The target is a GNAT family N-acetyltransferase from Streptomyces.

Target sequence: MTTLRALTPADASGIRRIYSGAAVTYLMRPEMTASEAEAYVARVIEWSRAAPVAQYVLGVDVAGDLVGVVKLGRRPAGHGRVSYVLREDVWGRGYATAAVERLAAYAFTAAALESLGAKHHPDNPASGRVLTKAGFTCLGADGGFVHYWLDRDGRRESSGQHREGPGVSPGRTRCPRGRSSR

Starting minibinder sequence: SAVEARIAAIRDEFGPDFGTLYENLVLYARRLGQEATARKMIERQMRKFAEWKAENPGKDVFDYLIENEPAV

In silico complex, binder last:
């Protein structure tokens, strides 16, 4: 069973393992050091004490194993930024989709947000499939990433965000398959 | 090494946060075997951080990396 939980200082080694291997390629960063992981956890704990919380970072727990993190950052106009990082050895097991669905449910209820945005590295189309399964709609490429959108009430409100991207023009990168599929 | 000297120069001129981000991006490009062709990508990411930092003067590069991560 996949659950979301607060991080504790004891999680630093798990965080380091999450930010290692192939995952860091799509994050455009090197592997995290032990001291960076300790600082990461300390910063997340500090953020969790804000009133109100502006940046959530929760551990993705599977049977006591910290396999990843999900993040929700508040933005103006009832918008939230969503991301996640799963440890490479658990990819392909549906954990990311489950975690994102739970986070989105929290975002639209307890956090009272109206819309969510997310992005992934274009060379990581698996994350696009996760976001699509969680109900996000692809907006297209911008700034080196592929962007996705989810309104609380579903698909109606995403059309406005499509028009802000760099645009879908002949010869430019577009949304993977789902956008061009018929 | 020439890379270490450039990192130090960026830290000295722009501060430790910019030096840290530059080093991360160089190490990333090196991991991919793309260091020789990565200049434009690195410049774009450094500019994005500079713009974000101007709007967030009380935050550091660590805040930036956590808050602006793509999904993996």
């Amino acid at each position: 069973m996949t659950t979301l939980r607060a991080l504790t200082p004891a999680d630093a080694s798990g965080i380091r393992r999450i930010y290692s291997g192939a995952a860091v390629t799509y994050l455009m960063r090197p592997e995290m050091t032990a001291s960076e992981a300790e600082a990461y956890v300390a910063r997340v704990i500090e953020w969790s004490r804000a009133a109100p919380v502006a940046q959530y970072v929760l551990g993705v727990d599977v049977a006591g194993d910290l396999v990843g993190v999900v993040k929700l950052g508040r933005r103006p106009a009832g918008h939230g930024r969503v991301s996640y990082v799963l440890r490479e050895d658990v990819w392909g097991r549906g954990y990311a989709t489950a975690a994102v669905e739970r986070l989105a449910a929290y975002a639209f209820t307890a956090a009272a947000l109206e819309s969510l945005g997310a992005k992934h590295h274009p060379d990581n189309p698996a994350s696009g499939r996760v976001l699509t399964k969680a109900g996000f709609t692809c907006l297209g490429a911008d700034g080196g990433f592929v962007h996705y959108w989810l309104d609380r009430d579903g698909r109606r409100e995403s059309s406005g965000q499509h028009r802000e991207g760099p645009g879908v023009s002949p010869g430019r990168t577009r949304c993977p398959r789902g956008r061009s599929s018929r | 090494s020439a890379v270490e000297a450039r990192i130090a120069a960026i830290r000295d001129e722009f501060g430790p946060d910019f030096g840290t981000l530059y080093e991360n991006l160089v190490l990333y490009a090196r991991r991919l075997g793309q260091e020789a062709t990565a200049r434009k990508m690195i410049e774009r990411q450094m500019r994005k951080f500079a713009e974000w930092k101007a709007e967030n003067p009380g935050k550091d590069v660590f805040d930036y990396l956590i808050e602006n991560e793509p999904a993996v």

The structures here are modelled and every effect on binding is a computational judgement, drawn from how a structure prediction model rated the interface; nothing was measured.

## D63V

The first variant replaces D63, on the binder's helix 4, with valine, and is predicted to destabilize the complex by a large margin. In the starting design, D63 forms a salt bridge with the target's R43 and rests against its W47. V63 keeps the contact with W47 but has no charge to offer R43. The lost charge pairing probably accounts for much of the decline, although a few contacts on helices 2 and 3 also shift. The starting design remains the best design so far.

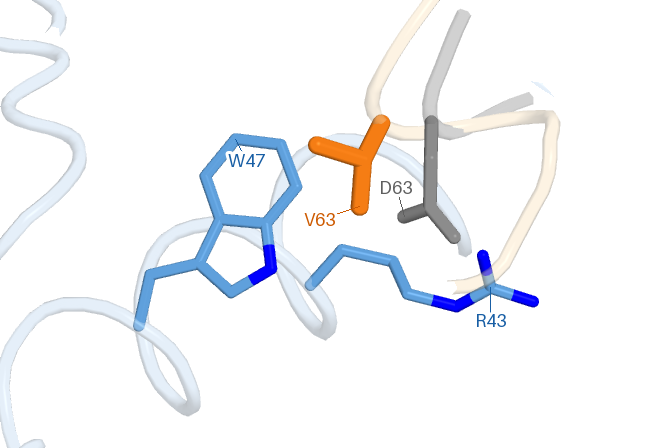
Close-up of D63V, with the old side chain in gray, the new one in orange and the target's R43 and W47 in blue. Each close-up shows one of several predicted models, with close polar atoms joined by dashes; only those that persist from model to model count as bonds in the text.

## E69R

E69 lies in the loop that follows helix 4, and here arginine takes its place. The replacement is expected to hurt binding badly. E69 hydrogen-bonds to the target's Y19, touches Y19 and L27, and forms a salt bridge with K71. For R69 the model settles on no reliable placement, so its contacts cannot be described. A likely reason for the drop is charge: arginine would bring a positive group to a spot where the target already presents the positive K71. The starting design is kept.

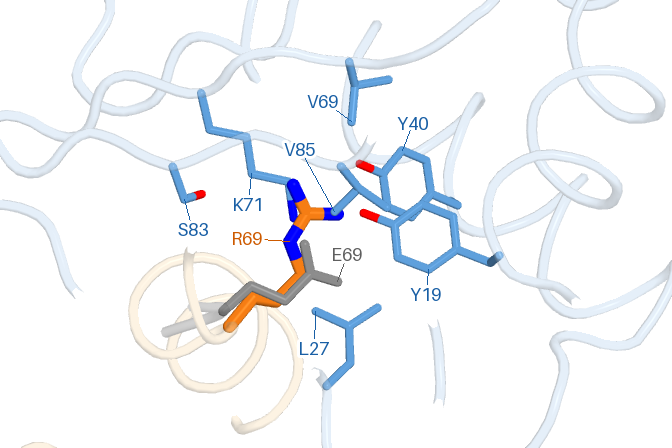
Close-up of E69R, the variant laid onto the earlier design's pose, with the target's Y19, L27, Y40, V69, K71, S83 and V85.

## L25W

This variant puts tryptophan at L25 on helix 2, and the modelled interface deteriorates sharply. L25 makes only marginal contact with the target's M28, whereas W25 presses against it properly. In exchange, the binder's Q45, on helix 3, loses its own contact with M28. One contact gained and one lost do not explain so large a decline, and the cause stays open. The starting design is still the best design so far.

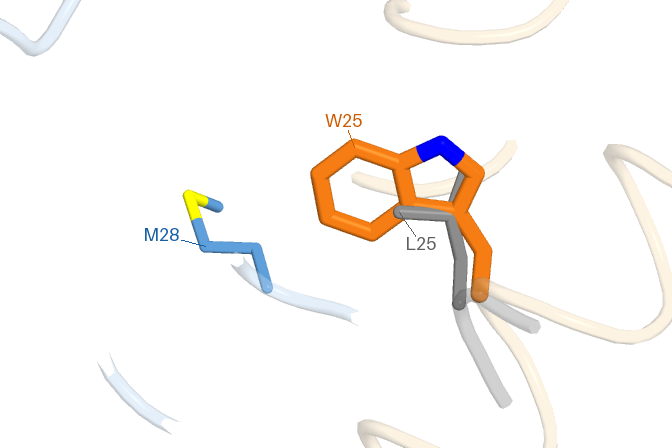
Close-up of L25W beside the target's M28.

## D63S/I66Y

Two helix 4 residues change together: D63 becomes serine and I66 becomes tyrosine. The pair is computed to be strongly unfavorable. S63 still touches the target's W47 but loses the salt bridge with R43, as V63 did. I66 packs against Y40, W47 and K71, and its backbone hydrogen-bonds to K71; Y66 keeps only Y40 and W47. New salt bridges from the binder's D17 to R43 and from its R44 to D142 do not make up the difference. Losing the charge at position 63 plausibly contributes, since D63V alone also fares far worse, but the share due to I66Y cannot be separated. Neither replacement is carried forward.

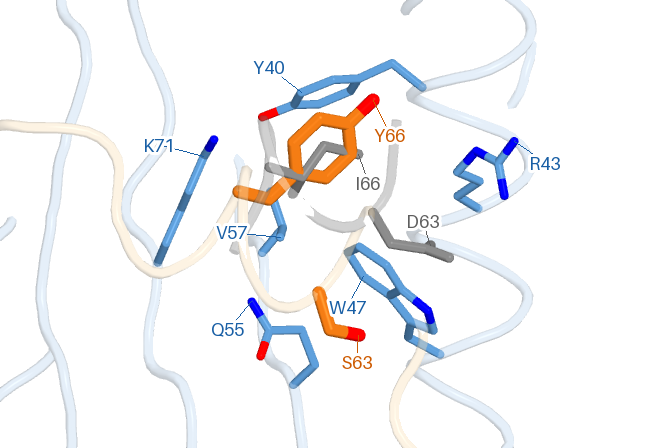
Close-up of D63S/I66Y with the target's Y40, R43, W47, Q55, V57 and K71.

## R6E/F62E

Glutamate replaces both R6, on helix 1, and F62, at the start of helix 4. Together the two replacements are predicted to stabilize the complex, and this variant becomes the best design so far. Residue 6 has no steady contact with the target before or after. F62 packs against the target's A39, Y40 and R43, while E62 keeps only R43. Fewer contacts thus accompany a better prediction, perhaps because a negative side chain suits the positive R43 better than a phenylalanine does. Elsewhere, R44 now packs on G143, Q45 hydrogen-bonds to the backbone of G143, and the backbone of E67 hydrogen-bonds to R75. The two replacements are never tried apart, so the gain belongs to the pair.

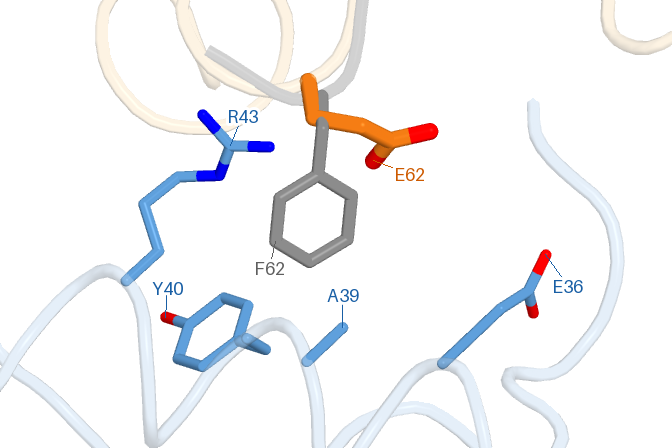
Close-up of F62E with the target's E36, A39, Y40 and R43.

## M41F

Phenylalanine replaces M41 on helix 3, and predicted binding is improved again. The side chain changes partners: M41 packs on the target's M28, while F41 packs on G143, G144 and F145. An aromatic ring is a natural match for F145, which may be part of the gain. Around it, the binder's N24 exchanges its contact with P30 for M28, where it also hydrogen-bonds to the backbone. Q45 gives up its hydrogen bond to the backbone of G143, evidently at no net cost. M41F joins R6E/F62E in the best design so far.

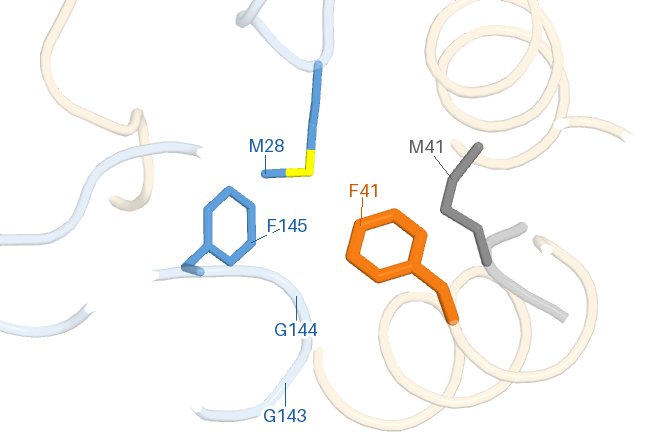
Close-up of M41F with the target's M28, G143, G144 and F145.

## I66Q

With glutamine in place of I66 on helix 4, predicted binding is reduced. In the current best design, I66 packs on the target's Y40, W47 and K71. Q66 still reaches Y40 and W47 but no longer K71. Nearby, D63 loses its contact with W47, and the backbone of E69 loses a hydrogen bond to S83. A polar side chain against Y40 and W47 is probably a poorer fit than a greasy one. I66 stays.

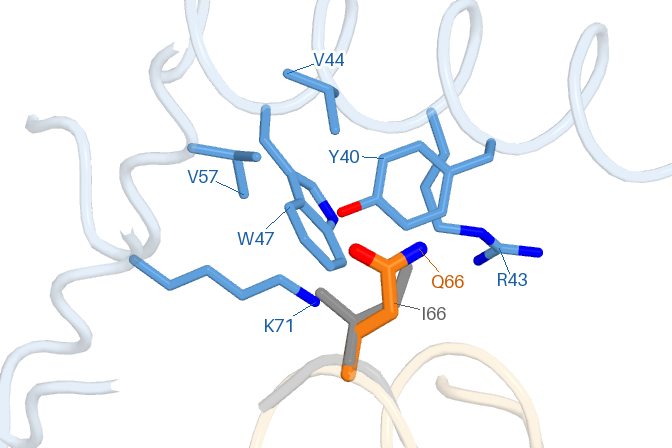
Close-up of I66Q with the target's Y40, R43, V44, W47, V57 and K71.

## E23R/V26R

Here arginine replaces both E23 and V26 on helix 2. Predicted binding is essentially unchanged. Neither position has a steady contact with the target, before or after, and the only differences are small ones nearby: N24 touches R29, and L27 touches P30. Side chains that do not reach the target would be expected to matter little, even when their charge changes. With nothing gained, the best design so far is left as it was.

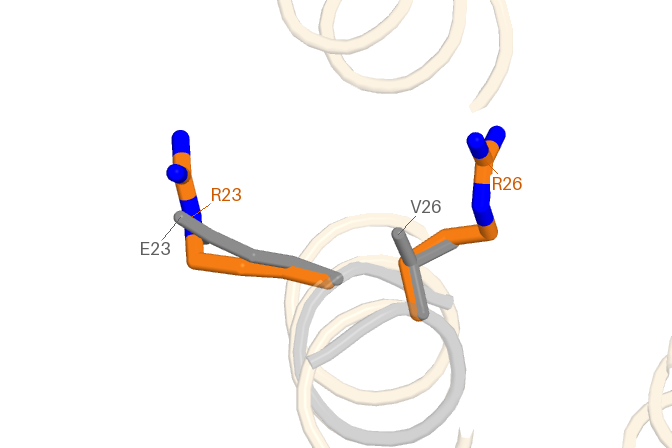
Close-up of E23R/V26R, where no target residue lies near enough to be drawn.

## E6M/I66D

This variant combines methionine at E6, on helix 1, with aspartate at I66, on helix 4. The complex is predicted to be greatly destabilized. Residue 6 again touches nothing on the target. D66 forms a salt bridge with R43 and stays against W47, but the contacts with Y40 and K71 disappear. On helix 2, N24 also loses both its hydrogen bond to the backbone of M28 and its packing there. Placing a charge where a greasy side chain was packed is a plausible cost that the new salt bridge does not repay, though the two replacements are not separated. Both are dropped.

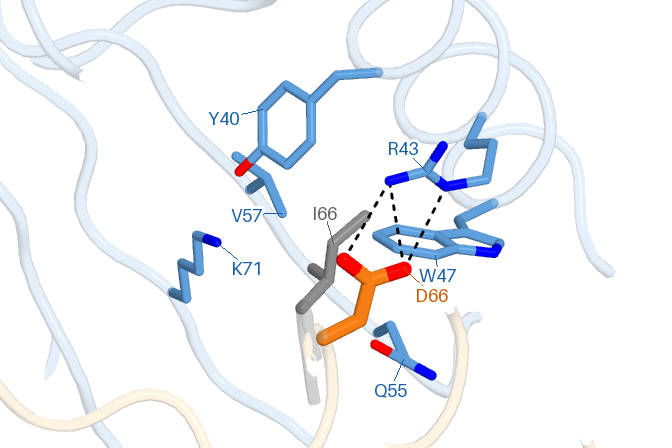
Close-up of I66D with the target's Y40, R43, W47, Q55, V57 and K71.

## V72W

V72 is the binder's last residue, and tryptophan there is computed to be unfavorable. V72 nestles among the target's A23, Y26, L27 and W91, and pairs backbone to backbone with Y84. W72 keeps that pairing, A23 and W91, and adds Y84, N124 and A126, but gives up Y26 and L27. Its neighbours suffer too: the backbone hydrogen bonds from N68 to K119 and from A71 to S127 are lost. The larger side chain may simply be too big to fit without disturbing the residues around it. V72 is retained.

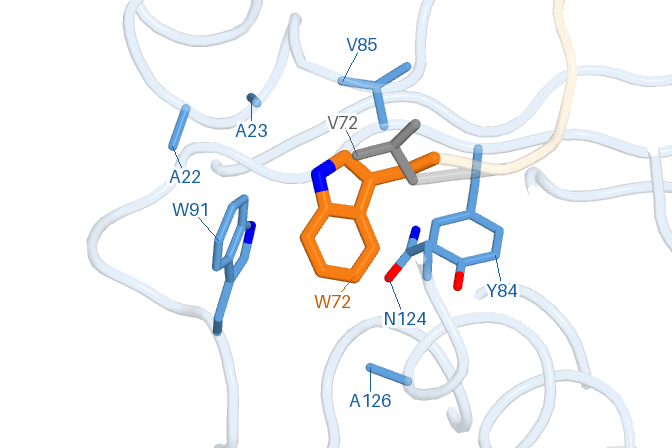
Close-up of V72W with the target's A22, A23, Y84, V85, W91, N124 and A126.

## Y28W/D63W

Tryptophan replaces Y28 on helix 2 and D63 on helix 4 in the same variant, and the modelled interface deteriorates. Y28 packs on the target's Y26, L27, M28 and H121; W28 instead packs on T25, M28 and R29 and hydrogen-bonds to the backbone of T25. W63 rests on W47, A54 and Q55, but the salt bridge with R43 is gone. That loss again offers a likely reason, in line with the earlier changes at D63. Whether Y28W helps or hurts on its own cannot be told. The best design so far keeps both original residues.

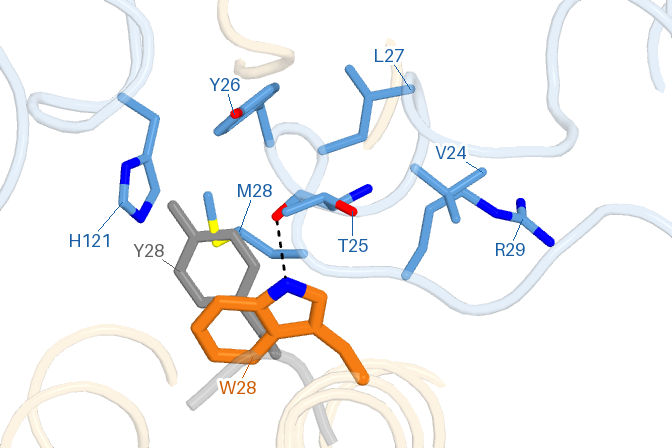
Close-up of Y28W with the target's V24, T25, Y26, L27, M28, R29 and H121.

## E69F

Phenylalanine now takes the place of E69 in the loop after helix 4, and it is expected to hurt binding severely. In the current best design, E69 hydrogen-bonds to the target's Y19, packs on Y19, L27 and V85, and forms a salt bridge with K71. F69 packs on M28 instead, keeping only the backbone hydrogen bond to S83. Like arginine, phenylalanine cannot supply the negative charge that pairs with K71, which probably explains part of the loss. E69 stays.

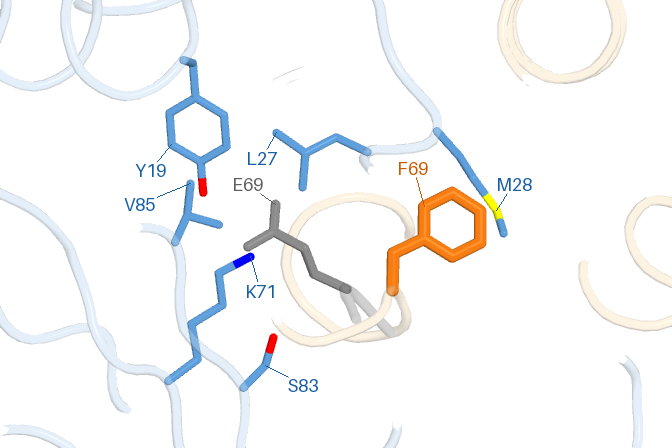
Close-up of E69F with the target's Y19, L27, M28, K71, S83 and V85.

## R31E/D60E

Glutamate replaces R31, on helix 2, and D60, in the loop before helix 4. This pair is predicted to destabilize the complex strongly. R31 hydrogen-bonds to the backbone of the target's V24, L27 and R29 and packs on V24; E31 has no steady contact at all. E60 preserves the salt bridge that D60 makes with R43. The contacts therefore point to the loss at position 31, but this variant alone does not clear D60E. Neither replacement is adopted.

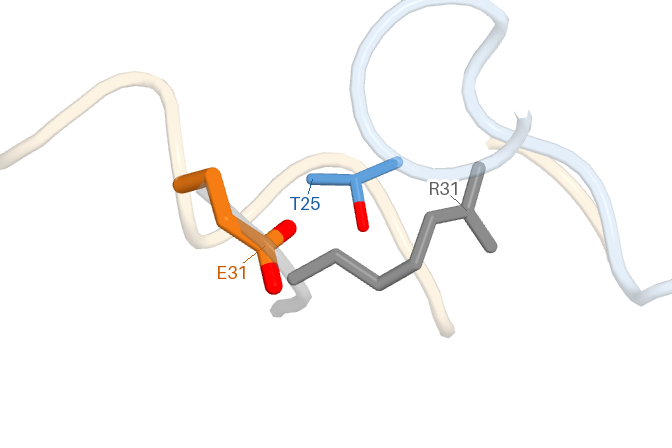
Close-up of R31E, the old binder laid onto the new pose, with the target's T25.

## R31Y

Tyrosine at R31 tests that helix 2 position by itself, and predicted binding is reduced. Y31 only grazes the target's T25, and all of arginine's hydrogen bonds to the backbone of V24, L27 and R29 are lost. N24 and L25 also let go of M28. Tyrosine, though polar, does not replace what the long, charged arginine provides, and this is the likeliest reason for the decline. R31 remains in the best design so far.

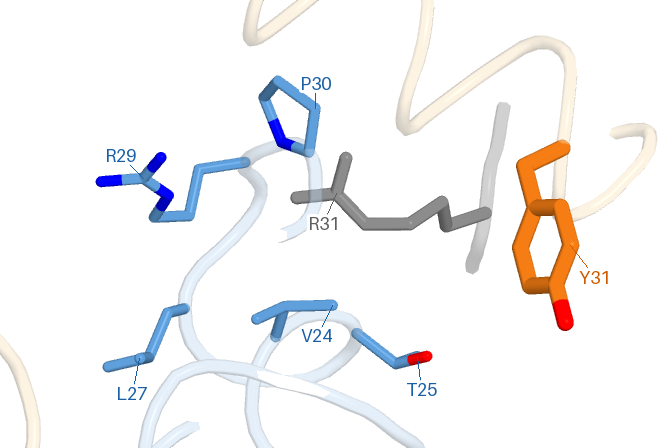
Close-up of R31Y with the target's V24, T25, L27, R29 and P30.

## G58D

G58 lies in the loop before helix 4, and aspartate in its place leaves predicted binding unchanged. Neither residue has a steady contact with the target, and no other contact shifts. With the side chain out of reach, a neutral result is unsurprising. The glycine is kept.

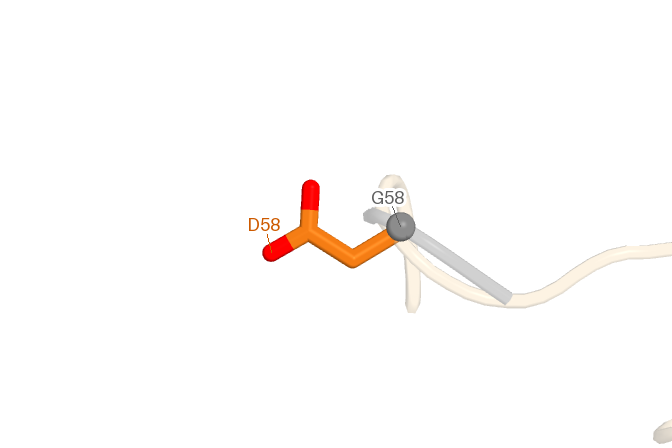
Close-up of G58D, where no target residue lies near enough to be drawn.

## F41H/A71V

The last variant replaces F41, on helix 3, with histidine and A71, in the C-terminal loop, with valine. Together they are computed to be unfavorable. H41 loses F41's packing on the target's G143, G144 and F145 and finds no steady contact instead. V71 adds S83 and H120 to the contact with Y84 and keeps the backbone pairing with K119, but loses the backbone hydrogen bond to S127. The lost aromatic packing at position 41 is a reasonable suspect, yet the effect of A71V cannot be isolated. The best design so far does not change.

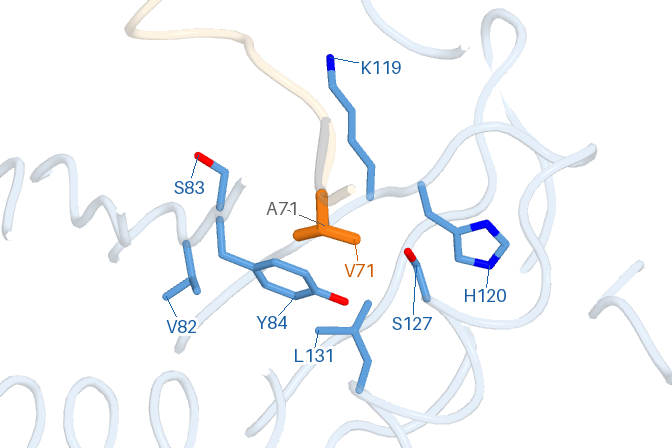
Close-up of A71V with the target's V82, S83, Y84, K119, H120, S127 and L131.

The best design overall is therefore the starting sequence with R6E, F62E and M41F, and it is predicted to bind better than the start.

Final sequence: SAVEAEIAAIRDEFGPDFGTLYENLVLYARRLGQEATARKFIERQMRKFAEWKAENPGKDVEDYLIENEPAV

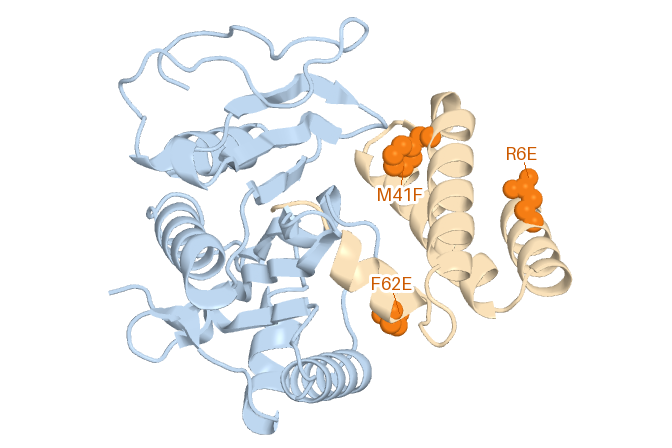
The whole final complex, with the target in pale blue, the binder in pale orange and the side chains that differ from the start as orange spheres.

## What this target wants from a binder

The predictions favor negative side chains facing the target's positive residues. E69 answers K71 while also holding Y19, and both arginine and phenylalanine there are far worse. D63 answers R43: valine alone is far worse, and serine and tryptophan also lose, though each arrives with a second replacement. D60 pairs with R43 as well. E62 comes in with a gain shared with R6E, and in the final model it forms a salt bridge with R29.

Between these charges, position 66 favors a greasy side chain against Y40, W47 and K71. Glutamine alone is worse there; tyrosine and aspartate are far worse, but in combinations. A new salt bridge to R43 does not rescue aspartate.

On helix 2, the predictions favor arginine at position 31, where it hydrogen-bonds to the target's backbone. L25 is better left as leucine, for reasons the contacts do not show. On helix 3, phenylalanine at position 41 suits G143, G144 and F145. In the C-terminal loop, a small greasy residue at position 72 is preferred to tryptophan, and A71 keeps its backbone hydrogen bonds; whether valine there does harm is unresolved.

Positions 23, 26 and 58 do not reach the target, and the replacements tried there change nothing in the prediction. What the predictions advise against is removing or reversing the charges that face K71 and R43, placing polar or charged groups at position 66, and assuming that a bigger side chain with more contacts will bind better.